# Nanobody edits at a surface of a bacterial DNA methyltransferase

## Sequences and site

Target, a bacterial methylated-DNA–protein-cysteine methyltransferase or one domain of it: MIRYKTFTSPLGTMLAAANEHGLTRVDFIDSKYMRPVDPDWQEDTKHPSLVACEKQLAEYFEGERAVFDLPLNPRGTPFQKRIWEEISGVAYGETIIYSELARRAGSPGSSRAAGAATGRNPIAIIVPCHRIVGADGSLTGYAGGLPRKTRLLELEGVLQGSLV

Starting binder, a 121-residue nanobody: QVQLVESGGGLVQAGGSLRLSCAASGYTSGILRMGWFRQAPGKEREGVAAMYKAGDKALYADSVKGRFTISRDKGKNTVYLQMDSLKPEDTATYYCAALGFDDPLGTSYHWGQGTQVTVSS

The site spans target helix residues F61, E62, P147, R151, E154 and L155, a loop bearing P10 and L11, and the tail from G157 to V164. The binder's CDR3 reaches P10 and R151, CDR1 and CDR2 rest against the helices, and R33, F37, Y52, K57 and L59 engage the tail. Nanobody numbering is sequential.

All structures and binding outcomes are computed, not measured. Each mutant is compared with the baseline, the best design up to that point.

## Contacts near P147 and E62

Once G100S, F101L and P104G are introduced, the predicted interaction weakens. In the baseline, binder F101 lies against target P10, L11, F61 and L155, P104 rests on P147, and G100 grazes R151. The mutant cannot be placed reliably. Trading rigid proline for glycine may loosen CDR3, but the edits are not separable here.

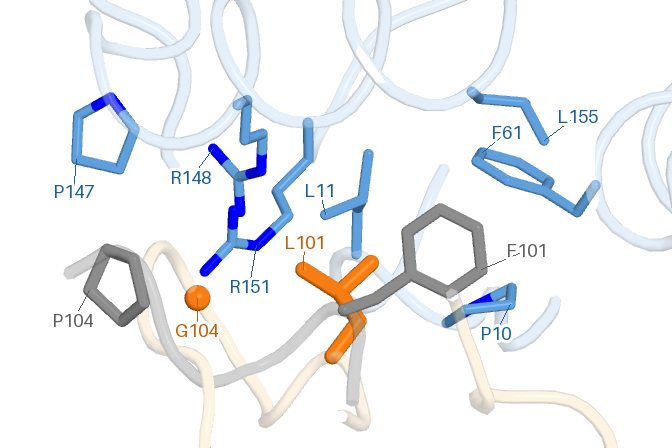
F101L and P104G near target P10, F61 and P147, overlaid on the baseline pose, with old side chains gray, new ones orange and target residues blue. The close-ups each come from a single predicted structure, whose polar contacts are dashed; the discussion ignores those that don't recur across predictions.

P104R alone renders the binder less sticky in the model, and its pose becomes uncertain. A long cation replaces the compact ring that meets target P147. Lost loop rigidity or repulsion from target R151 could be responsible.

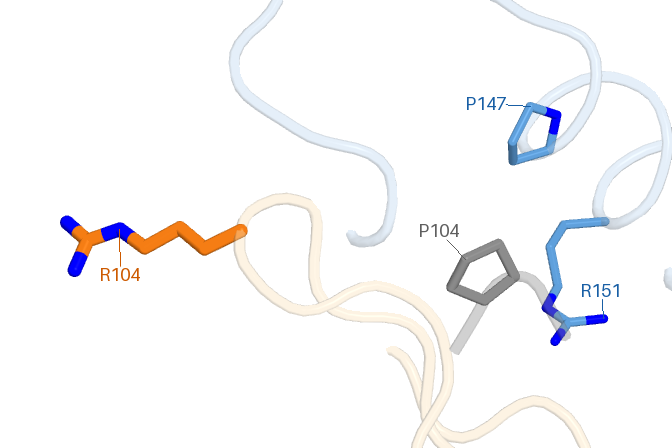
P104R beside target P147 and R151, overlaid on the baseline pose.

Were the binder to take on K53S, the predicted result would be a loss of binding. K53 in CDR2 forms a salt bridge with target E62. Serine is short and neutral, and the mutant has no dependable pose, suggesting that this charge pair helps anchor the starting design.

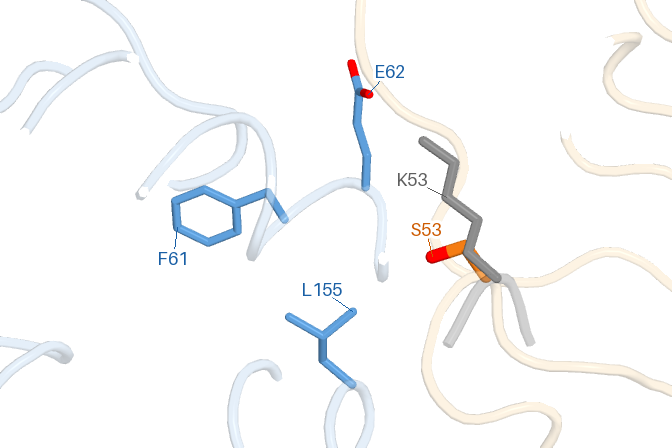
K53S with target F61, E62 and L155.

## Contacts around L155 and the tail

With Y27F, L32Y and L59G, the computed interaction weakens. Binder Y27 only brushes target S9 and P10, whereas L32 sits against E154 and L155, and L59 against Q160 and L163. Glycine removes the side chain that meets the tail, but with no trustworthy pose the cause remains open.

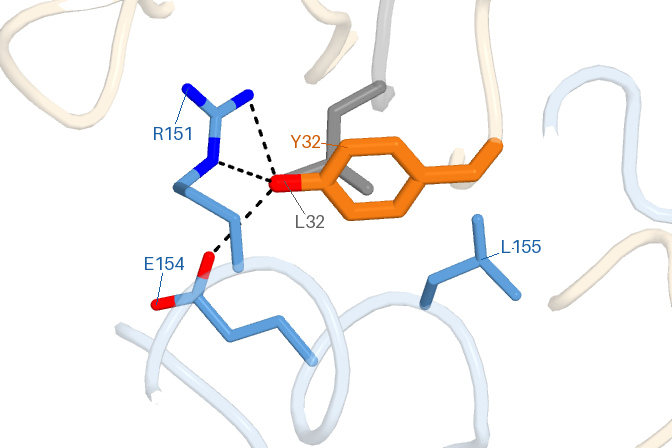
L32Y, from the combined mutant, with target R151, E154 and L155.

L32Y by itself also lowers the predicted stickiness and leaves the placement unresolved. This edit is therefore enough to cause a decline. The space beside target E154 and L155 may suit leucine better than a bulky ring with a polar tip.

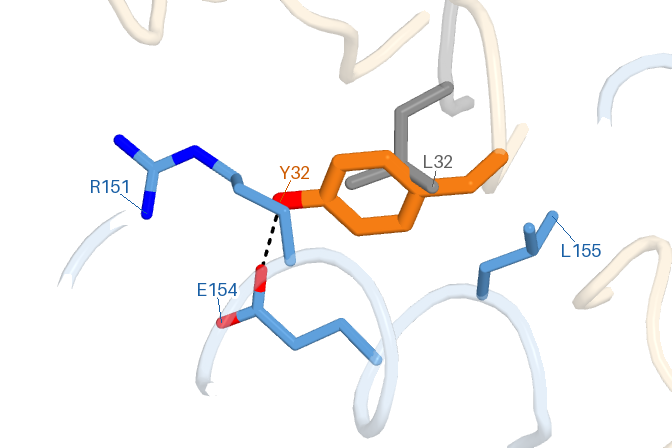
L32Y alone with target R151, E154 and L155.

Taking on K53P, G100A and D103Y would bring a large predicted loss of binding. Proline cannot keep K53's salt bridge to target E62. The other edits may disturb CDR3 near target R151, which G100 skims and the D103 backbone hydrogen-bonds. No reliable pose is available to apportion the effect.

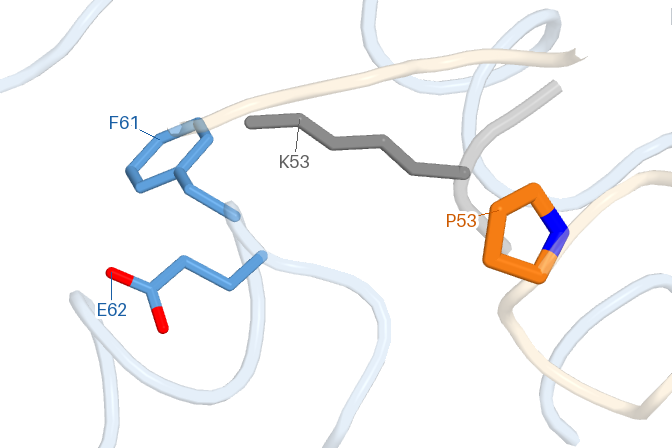
K53P with target F61 and E62.

Once A54P, L59Q and G106S are in place, the modelled interaction weakens. Binder A54 normally touches target L155, L59 covers Q160 and L163, and G106 lies at the edge of R151. Proline constrains CDR2 and glutamine makes a nonpolar contact polar. Either could matter, though the mutant's position is uncertain.

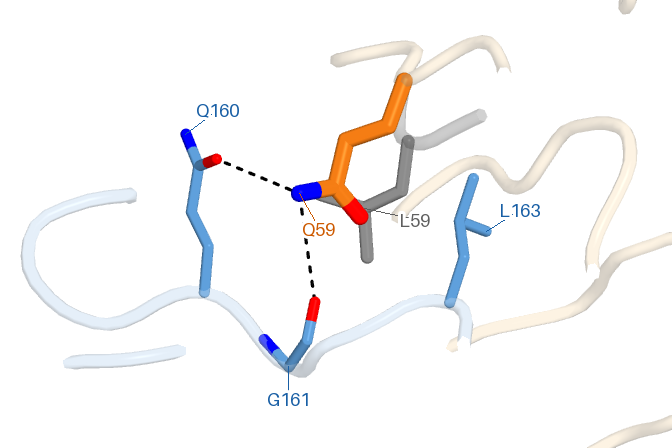
L59Q with target Q160, G161 and L163.

## CDR3 and the patch around P10 and F61

S29R, F101Y and G106A together make the binder less sticky by prediction. Binder S29 has only marginal contact with target P10 and E62, as G106 has with R151. Tyrosine adds a hydroxyl to a ring in largely nonpolar surroundings, a possible cost that neither the combination nor its unsettled pose can confirm.

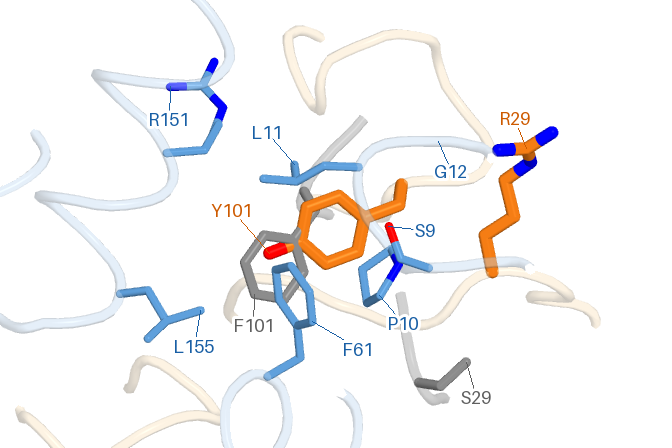
F101Y and S29R with target S9, P10, L11, F61 and R151.

Were the binder to adopt F101R, predicted binding would fall. The model finds no convincing placement. Arginine plausibly suits this spot poorly, bringing a positive charge to the hydrophobic patch of target P10, L11, F61 and L155, close to R151.

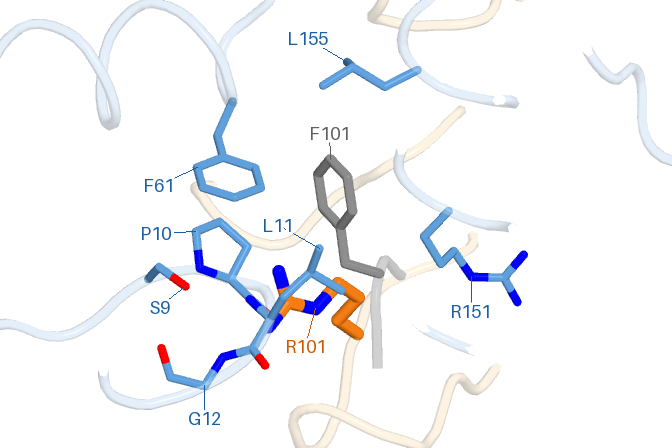
F101R near target P10, L11, F61 and R151, overlaid on the baseline pose.

Once F101V is introduced, the predicted interaction strengthens, and this mutant becomes the baseline. Valine itself makes no persistent target contact. Instead the binder shifts, the G106 backbone gains a hydrogen bond to target R151, and binder L32 now lies against P10, L11, F61 and R151. Removing the ring may allow a better overall seating.

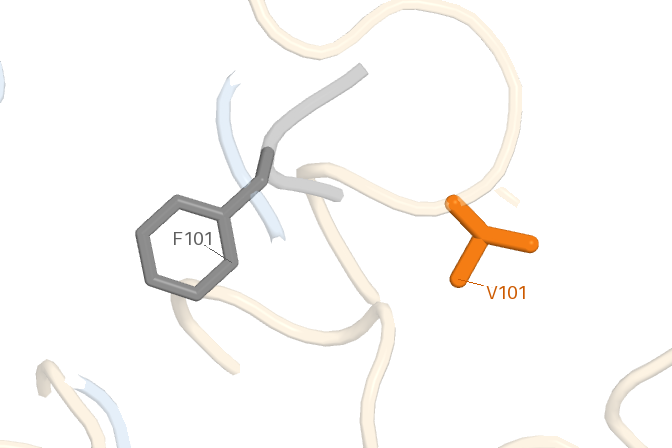
F101V, with the earlier binder overlaid on the mutant's pose and no target residue near enough to draw.

## CDR1 and the flanks of CDR3

On this baseline, S29K renders the binder far less sticky in the model. Serine only grazes target P10 and E62. Lysine might be expected to pair with E62, but no credible pose emerges, and the contacts do not explain the size of the drop.

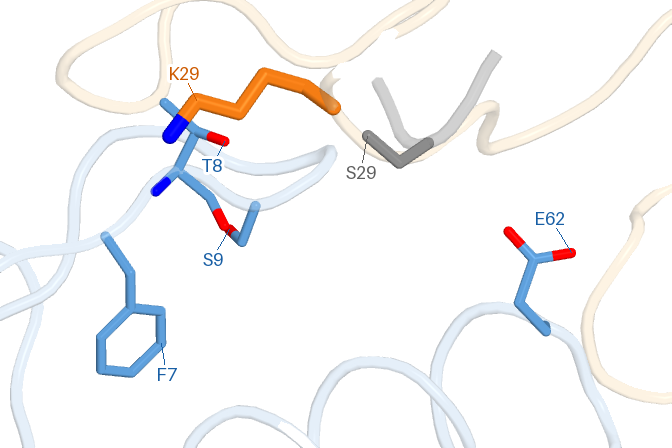
S29K near target T8, S9 and E62, overlaid on the baseline pose.

Adopting L32I, L59T and Y109I would cause a large predicted loss of binding. Binder L32 covers the P10 patch, L59 meets target G161 and L163, and Y109 rests on V164 and hydrogen-bonds its backbone. All the replacements branch close to the backbone, and isoleucine lacks tyrosine's hydroxyl. The pose is indeterminate, so their separate effects are unknown.

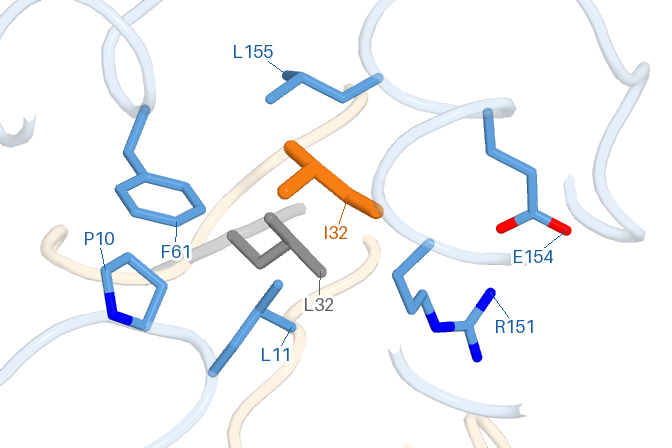
L32I with target P10, L11, F61 and R151.

With T28I, L105F and Y109S, the computed interaction weakens sharply, again without a dependable pose. Binder T28 is peripheral to target E62, L105 leans on P147, and Y109 holds V164. This mutant and the previous one both remove Y109, which hints at its importance without isolating it.

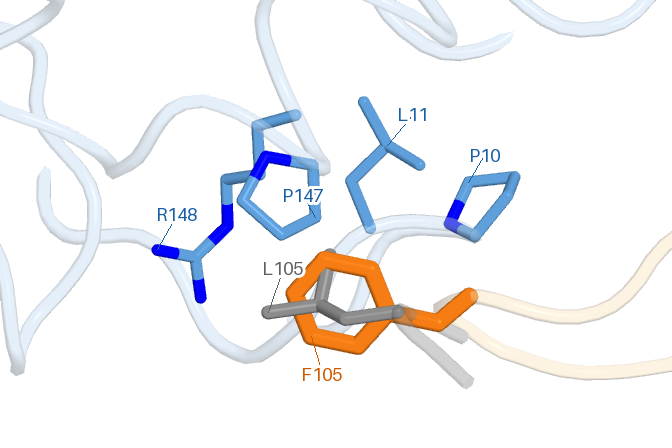
L105F with target P10, L11, P147 and R148.

S29K, G30Y and V101L together render the binder stickier by prediction, and all are carried into the baseline. The pose shifts again. K29 forms a salt bridge with target E62, Y30 lies on P10 and F61 where glycine only skimmed P10, and L101 reaches P10, L11, F61 and R151.

Binder L32 exchanges P10 and R151 for L155, while F37 gains V164, Y52 gains Q160, and Y27 loses a hydrogen bond to target T8. Fuller coverage of the hydrophobic patch may explain the gain, though no single edit can be credited. S29K alone and L101 with other partners both appear in poorer mutants, so context seems to matter.

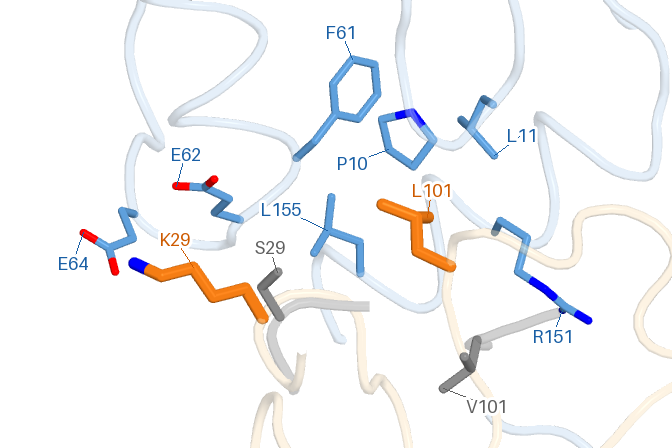
V101L and S29K with target P10, L11, F61, E62 and R151, the earlier binder overlaid on the mutant's pose.

Were the binder to take on Y30K, L105Q and G106N, the predicted loss of binding would be large. K30 only brushes target P10, giving up the ring's packing against P10 and F61. Positions 105 and 106 remain marginal to P147 and R151, and binder L32 replaces L99 against R151. The missing ring is the likeliest cause, although it is not tested alone.

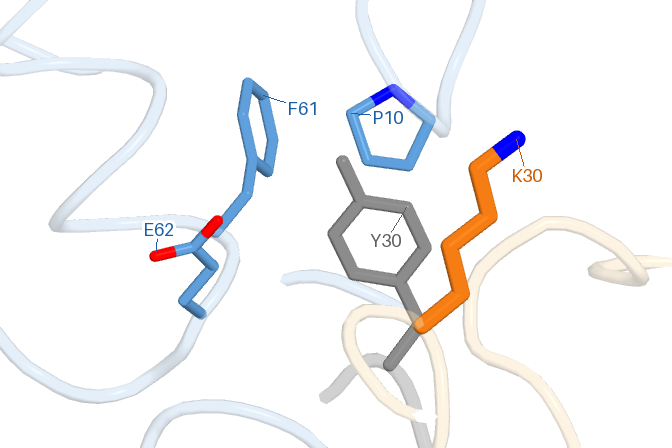
Y30K with target P10, F61 and E62.

## CDR2 beside G157

Once G55S is introduced, the predicted interaction strengthens, and the edit is kept. Glycine has no lasting target contact, and serine only just reaches G157. Elsewhere, binder Y30 gains contact with target E62 and L32 replaces L99 against R151, while K29 loses its salt bridge. The benefit may be indirect, perhaps through a less flexible CDR2, as the contacts give no clear explanation.

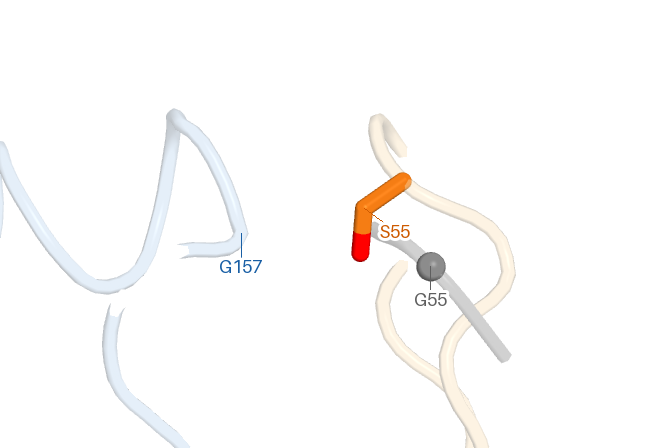
G55S beside target G157.

## The resulting interface

The best design carries S29K, G30Y, G55S and F101L. Its predicted binding is far better than that of the start, and its interface is modelled with confidence.

Final sequence: QVQLVESGGGLVQAGGSLRLSCAASGYTKYILRMGWFRQAPGKEREGVAAMYKASDKALYADSVKGRFTISRDKGKNTVYLQMDSLKPEDTATYYCAALGLDDPLGTSYHWGQGTQVTVSS

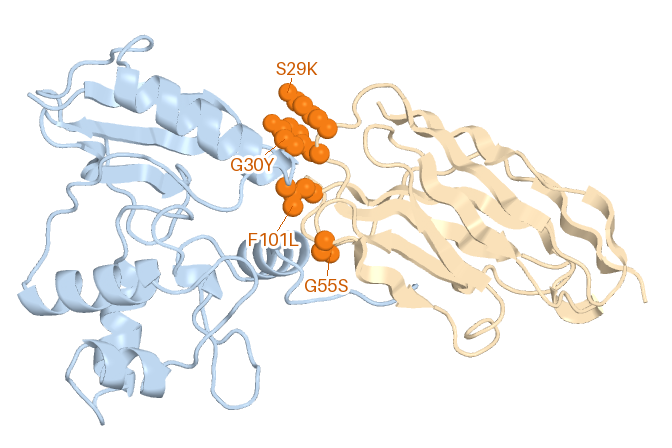
The whole final complex, with the target pale blue, the binder pale orange and side chains that differ from the start as orange spheres.

The predictions favor hydrophobic coverage of target P10, L11 and F61, supplied here by an aromatic residue at binder position 30 and leucine at 101. They also favor keeping leucine at 32 against R151, E154 and L155, and a CDR3 backbone hydrogen bond to R151, here from D103. Target E62 pairs with lysine in earlier poses, but the final design only packs K29 and Y30 against it, so a salt bridge appears optional there.

Along the target's tail, the favored design hydrogen-bonds the backbone through binder R33, Y52, K57 and Y109, and covers L163 and V164 with F37, L59 and Y109. Y52 also hydrogen-bonds target E154.

In the starting pose, the predictions disfavor arginine at 101 or 104, tyrosine at 32 and serine at 53. Replacing Y30, L59 or Y109 also looks unfavorable, though only combined edits support this. Lysine at 29 is disfavored when added alone and is retained only alongside Y30 and L101, so these positions are best assessed together.